# A nanobody against bacterial glyceraldehyde-3-phosphate dehydrogenase

The target was a portion of bacterial glyceraldehyde-3-phosphate dehydrogenase, an enzyme of glycolysis, and the binder was a 122-residue nanobody.

Target sequence: MVKVGINGFGRIGRNVLRAALGNQDIQIVAINDLTDSKTLAHLLKYDSLLGKLDADVTAGEGQLVVDGKPITVFSERDPANIPWRQSEVDIVIEATGFFTDRDKSGSTHP

Starting nanobody: QVQLQESGGGLVQAGGSLRLSCAVSGSTSNILLVDWYRQAPGKQRELVASLFLRRFTNYADSVKGRFTITRDNAKNTVYLQMNSLKPEDTAVYYCHALRFSIGGGAPGEEYWGQGTQVTVSS

Modelled complex:
Amino acid sequence: MVKVGINGFGRIGRNVLRAALGNQDIQIVAINDLTDSKTLAHLLKYDSLLGKLDADVTAGEGQLVVDGKPITVFSERDPANIPWRQSEVDIVIEATGFFTDRDKSGSTHP
Amino acid sequence: QVQLQESGGGLVQAGGSLRLSCAVSGSTSNILLVDWYRQAPGKQRELVASLFLRRFTNYADSVKGRFTITRDNAKNTVYLQMNSLKPEDTAVYYCHALRFSIGGGAPGEEYWGQGTQVTVSS
């Protein structure tokens, strides 16, 4: 079981979670985003392009619960302060969505 | 910049097979998620199959046992083998890819292909 942390829970981070959901070899155990857990739960559940997630999603204090599995929600502005070890994270995925204009200009479909 | 080009769609009889290809070109470093979505008319897009970190596969319940996602690293191409096709598999199939880094680095990016039509007739 590889325990994964996601820094940034925008579209990219949420897509990573959607792709990993239900996998037996990996588990998303923590995310870091400055947005509150209730708002993150809503954004994960409902995607304007990808539709409603086929999973139970609820927000708790400092966490999301997806299909009964808790995901710790950190809210650190400085990446050096994110306490990934508290959730036993093995790898961290960098999914913050800051792009240069050049990087964006031909990269996405619509 | 990354470009995704799907191919392999078409018309097939129920029970038949197709193989979709998604050729990934351009600056392909750290393209660590490639998956297939589909969208039938009047429906929202749904995840069909994913290949995460170039090794972990996941499938929608509706396609498990019938569809297989694989990768040819030499060609930077991801395939969706679709067997035992049903009329309800009729949709536009989209290749989708994410760039992200492990342990820190550049911001992530998201890419979509143009889509390829799959039509399954009874």

Residues are numbered sequentially along each chain, without an antibody numbering scheme. The site centered on a target helix bearing Arg11, Ile12, Asn15, Val16 and Ala19. The nanobody's CDR2 lay by the end of this helix and the stretch leading to target Ile26, CDR3 ran along target Ile91 to Thr96, and the framework met target Leu49 to Gly51.

All structures and effects on binding were computed, and none was tested by experiment. Each trial altered the best design so far, called the template, and was compared with it.

## 1. Y111N

The model suggested that Y111N left affinity for the target far lower than before. Binder Tyr111, in CDR3, had no consistent target contact, yet with asparagine there the nanobody could not be placed reliably. The contacts did not explain this, although the ring may have supported the loop from within. The starting design remained the template.

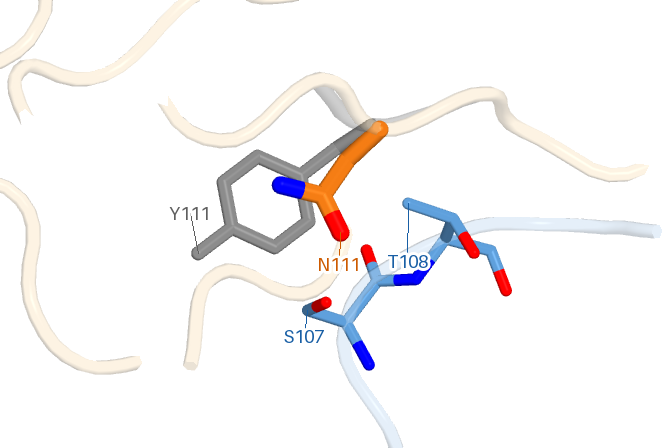
Y111N laid onto the earlier design's pose near target Ser107 and Thr108, with the old side chain gray, the new one orange and target residues blue. These views use one predicted model apiece and draw its polar contacts as dashes; a bond that most other predictions lack is treated as absent in the text.

## 2. N58K/F100W

The predicted effect of N58K/F100W on binding was strongly negative. Binder Asn58 in CDR2 had hydrogen-bonded to the backbone of target Leu21, while binder Phe100 in CDR3 had rested on target Val16 and Ile93. The variant had no dependable pose and was dropped. Lysine may have been too long for the hydrogen bond, or tryptophan too bulky for the patch.

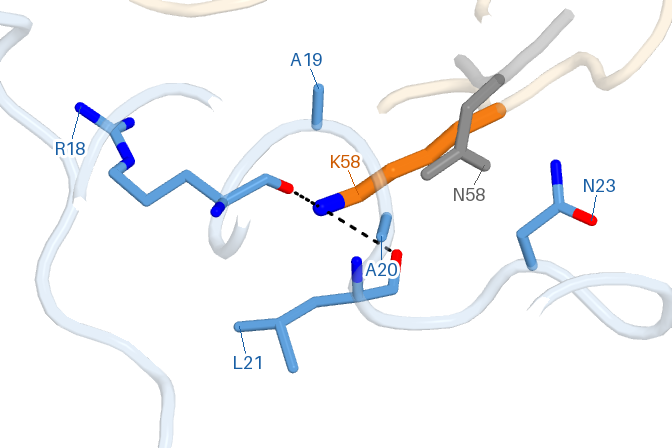
N58K beside target Arg18, Ala19, Ala20, Leu21 and Asn23.

## 3. F56W/G108Y

With F56W/G108Y, modeled target engagement was greatly reduced relative to the template. Binder Phe56 in CDR2 had lain against target Asp25 and Ile26, and binder Gly108 in CDR3 had shared a backbone hydrogen bond with target Thr96. Both replacements added bulk, and no credible arrangement of the complex emerged. Crowding at either position was plausible, and neither replacement was kept.

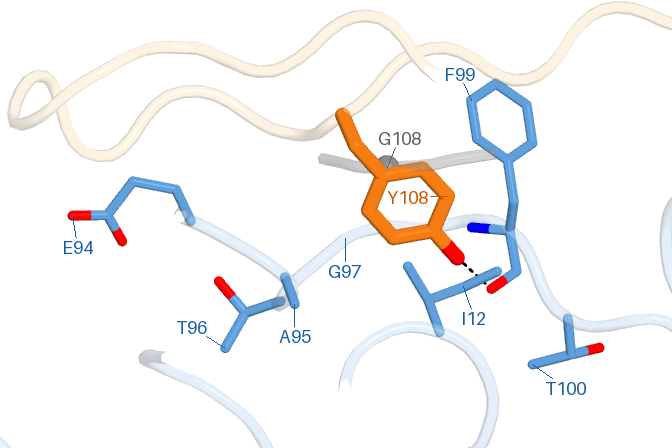
G108Y near target Ile12 and the stretch from Glu94 to Gly97.

## 4. F100I/G104P

Judged against the template, the F100I/G104P variant's predicted hold on the target was much firmer. Binder Ile100 touched target Val16 and Ile93 just as phenylalanine had, and binder Pro104, like the glycine before it, only grazed target Glu94. Two other CDR3 contacts disappeared, binder Ile102 with target Ile91 and binder Pro107 with target Phe99.

The contacts alone therefore did not account for the gain. A branched aliphatic side chain may have fitted the hydrophobic patch better, or proline may have stiffened the loop usefully. The pair was carried forward as the new template.

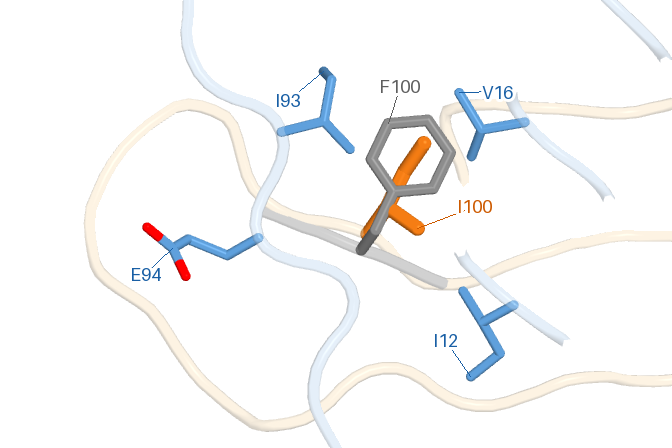
F100I beside target Ile12, Val16, Ile93 and Glu94.

## 5. I102P

Upon I102P, the complex was predicted to form far less readily. Binder Ile102 had only brushed target Ile91, Val92 and Ile93, but it sat between binder Ser101 and Gly103, whose backbones bonded to that strand. Proline lacks an amide hydrogen and restricts the backbone, so it may have disrupted this pairing. The variant could not be positioned with confidence, and the template stood.

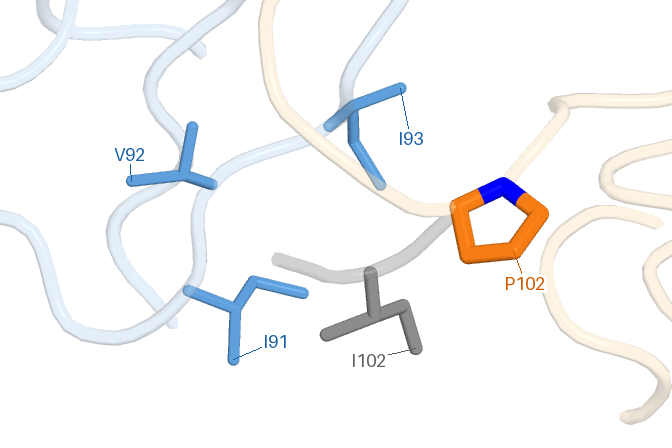
I102P laid onto the earlier design's pose, next to target Ile91, Val92 and Ile93.

## 6. G103P/Y111F

The model suggested that G103P/Y111F left affinity well below the template's. Binder Gly103 had made a backbone hydrogen bond with target Val92, whereas proline merely leaned on that residue. Binder Phe111, like tyrosine, had no lasting target contact. Binder Ile102 regained target Ile91, while binder Glu110 stopped packing against target Arg11. The missing backbone bond seemed the likeliest cause, though it was not isolated, and the pair was discarded.

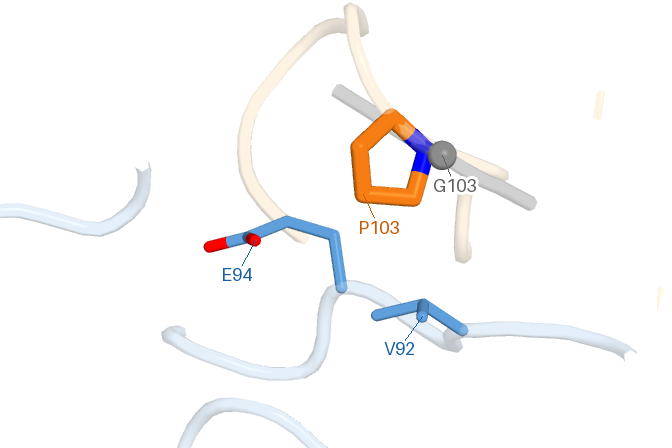
G103P beside target Val92 and Glu94.

## 7. F52Y/F56D

The computed effect of F52Y/F56D on binding was sharply negative. In CDR2, binder Phe52 had covered target Val16, Ile26 and Ile93, and binder Phe56 had met target Asp25 and Ile26. No trustworthy pose was found for the variant, so it was set aside. A hydroxyl among nonpolar side chains and a carboxylate near the target's aspartate were both possible liabilities.

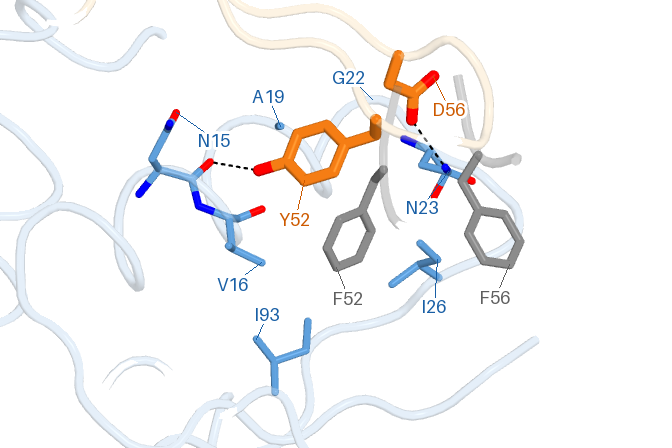
F52Y/F56D with target residues including Val16, Ala19, Asn23, Ile26 and Ile93.

## 8. F56Y

With F56Y, predicted target engagement was comparable to the template's. Binder Tyr56 lay on target Asp25 and Ile26 as phenylalanine had. The shared ring apparently supplied the contact, and the added hydroxyl brought no evident benefit or cost. The template kept Phe56.

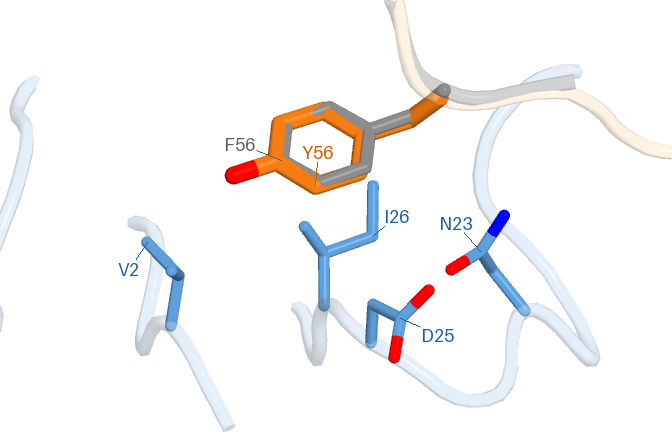
F56Y beside target Val2, Asn23, Asp25 and Ile26.

## 9. E110Q

Against the template, the E110Q variant's modeled hold on the target was much looser. Binder Glu110 in CDR3 had packed against target Arg11 and formed a salt bridge with it. Glutamine, similar in size but uncharged, only skimmed target Arg11, Ile12, Asn15 and Leu49. Binder Ser50 also lost its hydrogen bond to the backbone of target Ala19, and binder Ile100 lost target Val16. The charge probably helped seat CDR3 in this template, and glutamate was retained.

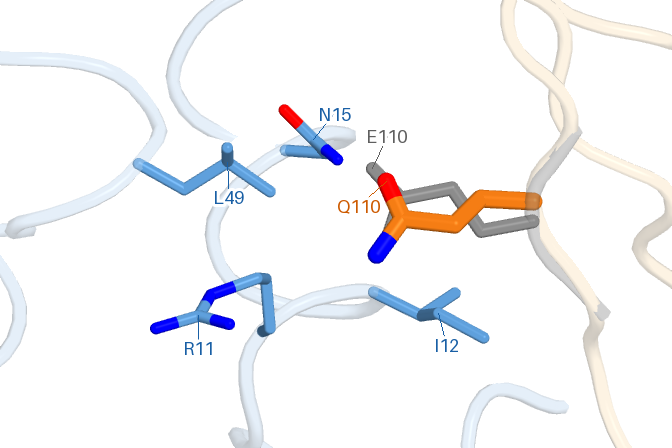
E110Q among target Arg11, Ile12, Asn15 and Leu49.

## 10. G108A/E109A

Upon G108A/E109A, the complex was expected to form more readily. Binder Ala108 preserved the glycine's backbone hydrogen bond with target Thr96 and added packing on target Ile12 and Ala95. Binder Ala109, like the glutamate, scarcely reached target Ile12. Nearby, binder Pro104 and Gly105 picked up target Thr100 through packing and hydrogen bonds respectively, although binder Ile100 lost target Val16.

The methyl group at 108 may have filled a small gap, but removing the charge at 109 could also have contributed. Both replacements entered the template.

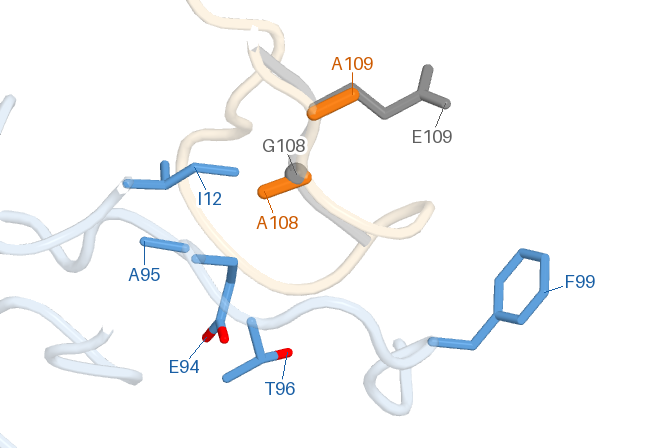
G108A/E109A near target Ile12, Glu94, Ala95, Thr96 and Phe99.

## 11. F52L

The model suggested that F52L left affinity higher than before. Binder Phe52 had reached target Val16, Ile26 and Ile93, while leucine settled on the helix at target Val16 and Ala20. Its CDR2 neighbors gained contacts, binder Leu53 with target Ile93 and binder Phe56 with target Val2. The smaller hydrophobic side chain seemed to let the loop as a whole fit more closely. This variant became the template.

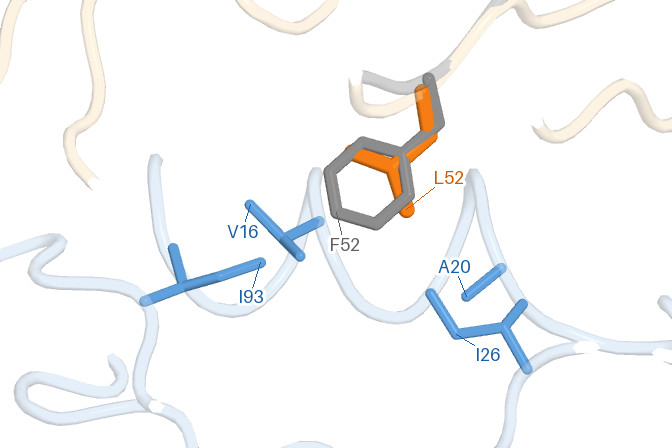
F52L among target Val16, Ala20, Ile26 and Ile93.

## 12. D35L

The predicted effect of D35L on binding was positive. Binder Asp35, in CDR1, had hardly touched target Ala19, whereas leucine packed on target Asn15. Binder Leu33 gained target Asn15 and Val16, and binder Gln44 hydrogen-bonded to the backbone of target Lys52. In exchange, binder Arg45 lost target Leu50, binder Ser50 lost its bond to the backbone of target Ala19, and binder His96 no longer packed on target Asn15.

Burying a carboxylate without a partner is costly, so a nonpolar side chain plausibly suited this spot facing the helix. Leu35 was carried forward.

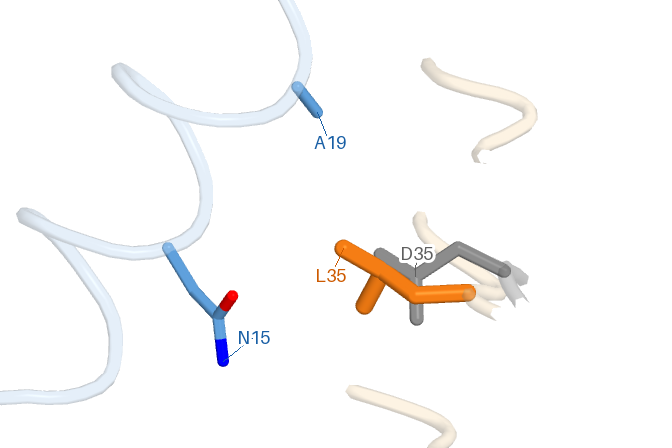
D35L beside target Asn15 and Ala19.

## 13. H96N/P104N

With H96N/P104N, computed target engagement was about level with the template's. In CDR3, binder Asn96 hydrogen-bonded to target Asn15 as histidine had. Binder Pro104 had been in marginal contact with target Glu94, and asparagine there had no regular partner. Binder Ser50 recovered its bond to the backbone of target Ala19, while binder Leu33 lost target Asn15. Either polar side chain seemed able to serve at 96, and proline appeared dispensable at 104, unless opposing effects canceled. The template was unchanged.

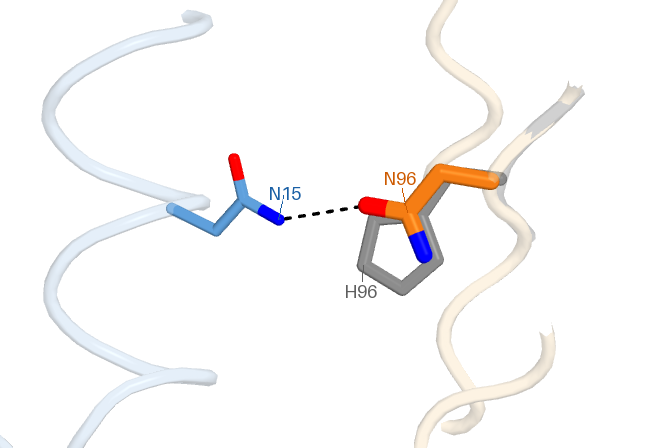
H96N beside target Asn15.

## 14. G103P/E110L

Compared with the template, the G103P/E110L variant's predicted hold was far looser. Binder Pro103 gave up the glycine's backbone bond with target Val92 and made no stable contact instead. Binder Glu110, which by now packed on target Ile12 without the salt bridge, became a leucine that only grazed target Arg11 and Ile12. Binder His96 lost its bond to target Asn15, and framework Trp112 came away from target Leu49 and Leu50.

The result echoed the earlier losses at both positions, so neither replacement could be singled out. The pair was not kept.

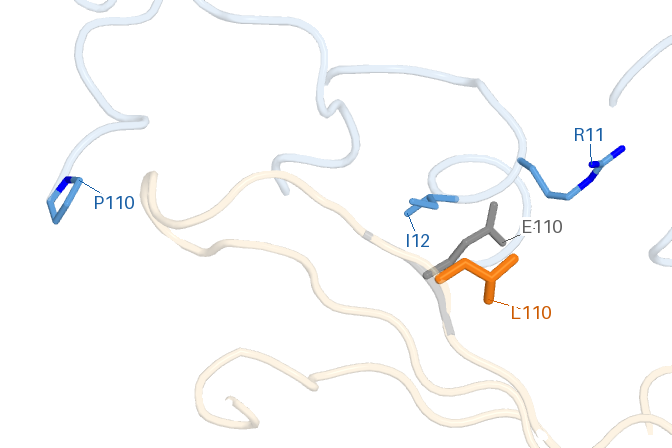
E110L near target Arg11 and Ile12.

## 15. S50G/L52V

Upon S50G/L52V, the modeled complex formed less readily. Binder Ser50 in CDR2 had rested on target Ala19, and glycine made no persistent contact. Binder Val52 touched target Ala19 in place of leucine's Val16 and Ala20. Binder Leu35 shifted from target Asn15 to Ala19, and binder Leu33 lost both. Shortening two side chains together probably left the helix less well covered, and the template stayed as it was.

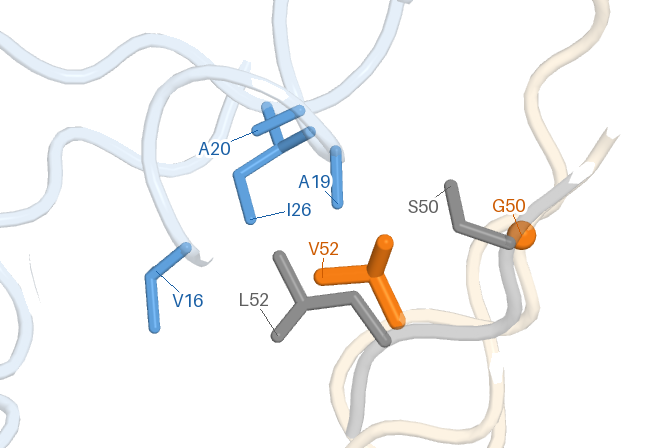
S50G/L52V near target Val16, Ala19, Ala20 and Ile26.

## 16. L52W/L98N

The model suggested that L52W/L98N left affinity much lower than before. Binder Trp52 kept target Val16 and Ala20 and extended to Val4, Ile26 and Ile93. In CDR3, binder Leu98 had packed on target Ile12 and Asn15, which asparagine only brushed. Binder Glu110 gained packing on target Arg11, but binder Leu33 lost target Ala19 and binder Leu53 lost target Ile93.

The indole's wider reach may have displaced its neighbors, or the loss of nonpolar cover at 98 may have dominated. Both leucines stayed in the template.

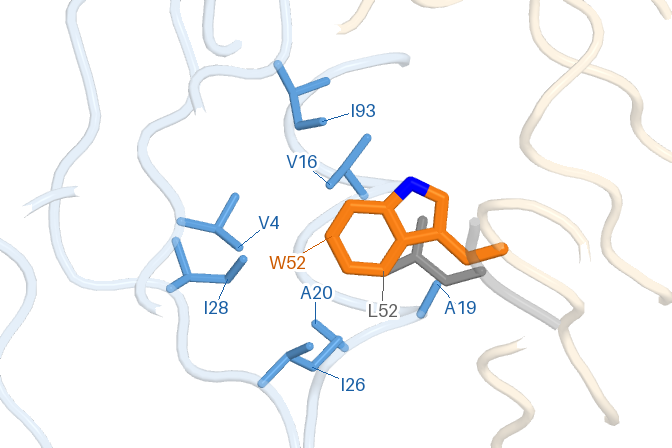
L52W among target residues including Val4, Val16, Ala20, Ile26 and Ile93.

## 17. F56D/S101K

The expected effect of F56D/S101K on binding was strongly negative. Binder Asp56 traded the ring's packing on target Asp25 and Ile26 for a negative charge close to Asp25. Binder Lys101 kept the serine's backbone bond with target Glu94. Elsewhere in CDR2, Leu52 lost target Val16, Leu53 lost target Ile93, and Thr57 lost its backbone bond to target Asn23.

These losses pointed to repulsion and missing packing at 56, although aspartate was never tried alone there. The variant was dropped.

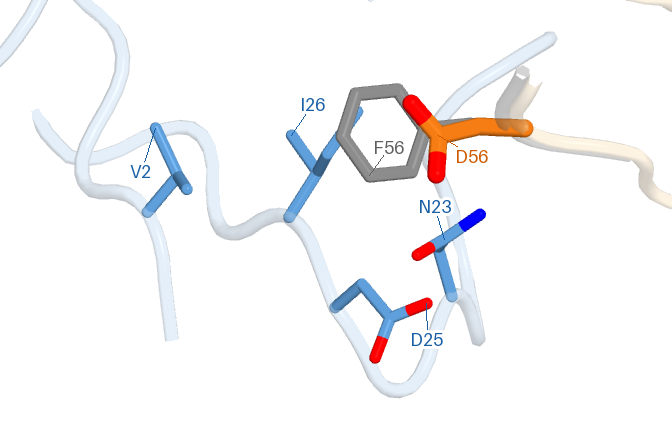
F56D beside target Val2, Asn23, Asp25 and Ile26.

## 18. L52F

With L52F, predicted target engagement was reduced relative to the template. Restoring binder Phe52 exchanged contact with target Ala20 for Ile26 and Ile93, while keeping Val16. Binder Ser50 regained its bond to the backbone of target Ala19, but binder Leu33 lost target Asn15 and binder Ile100 lost target Val16. Leucine was thus preferred in a second background, perhaps because it left its neighbors room to reach the helix, and it was retained.

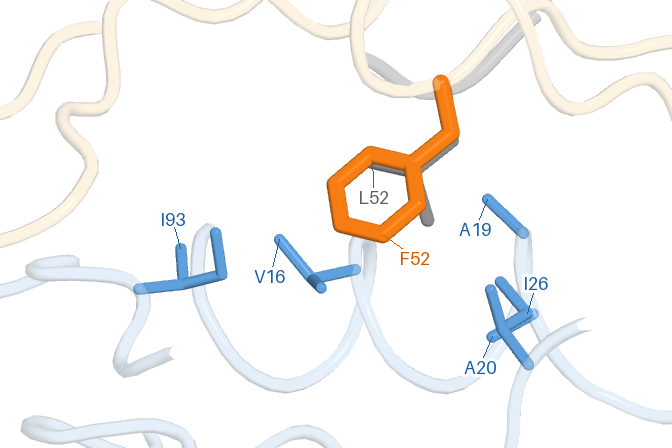
L52F among target Val16, Ala19, Ala20, Ile26 and Ile93.

## 19. L52P/L53W

Judged against the template, the L52P/L53W variant's computed hold was far looser. Binder Leu52 had covered target Val16 and Ala20, and binder Leu53 had met target Ile93. The variant gave no convincing pose and was not adopted. Proline may have distorted CDR2, or tryptophan may have overfilled the space beside the strand.

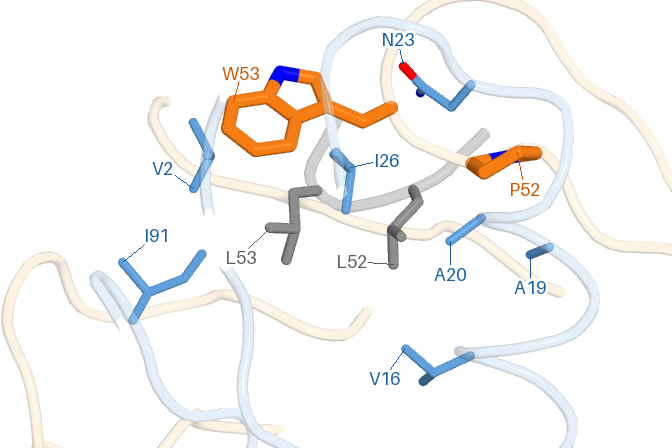
L52P/L53W near target residues including Val16, Ala20, Ile26 and Ile91.

## The final design and what the target favored

The best design came from trial 12 and carried D35L/F52L/F100I/G104P/G108A/E109A. It was predicted to bind far better than the starting nanobody, with a confidently modeled interface.

Final nanobody: QVQLQESGGGLVQAGGSLRLSCAVSGSTSNILLVLWYRQAPGKQRELVASLLLRRFTNYADSVKGRFTITRDNAKNTVYLQMNSLKPEDTAVYYCHALRISIGPGAPAAEYWGQGTQVTVSS

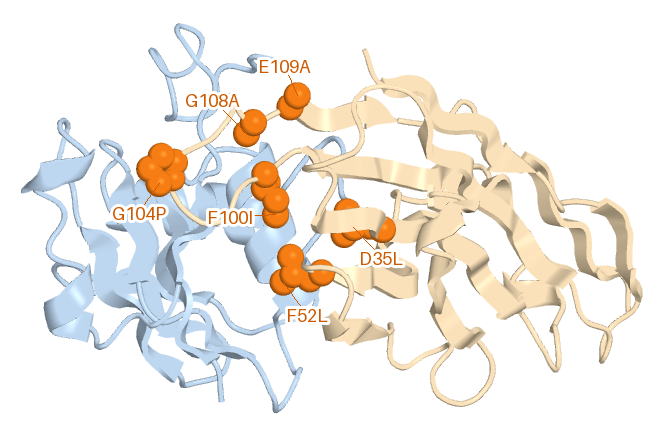
The whole final complex, with the target pale blue, the binder pale orange and side chains that differ from the start shown as orange spheres.

The predictions favored medium-sized aliphatic side chains over the target's helix and the adjoining Ile93, supplied by binder Leu33, Leu35, Leu52, Leu53, Leu98 and Ile100. The clearest evidence came from single replacements, where leucine outperformed aspartate at 35 and phenylalanine at 52. Binder position 56 accepted phenylalanine or tyrosine against target Asp25 and Ile26, and position 96 appeared to accept histidine or asparagine as a partner for target Asn15.

They also favored CDR3 backbone bonds from binder 101, 103 and 108 to target Glu94, Val92 and Thr96, with a small side chain such as alanine at 108. Glutamate remained preferred at binder 110, even though the final model showed it packing on target Ile12 without a salt bridge. At the margins, binder Thr57 and Asn58 hydrogen-bonded around the end of the helix, and framework Tyr37 and Trp112 covered target Leu50.

The predictions argued against proline at binder 102 and against exchanging Tyr111 for asparagine, although neither position made much direct contact. Less certainly, because these came in pairs, they disfavored proline at 103, a negative charge at 56, shortening both 50 and 52, and adding large aromatic side chains within the interface.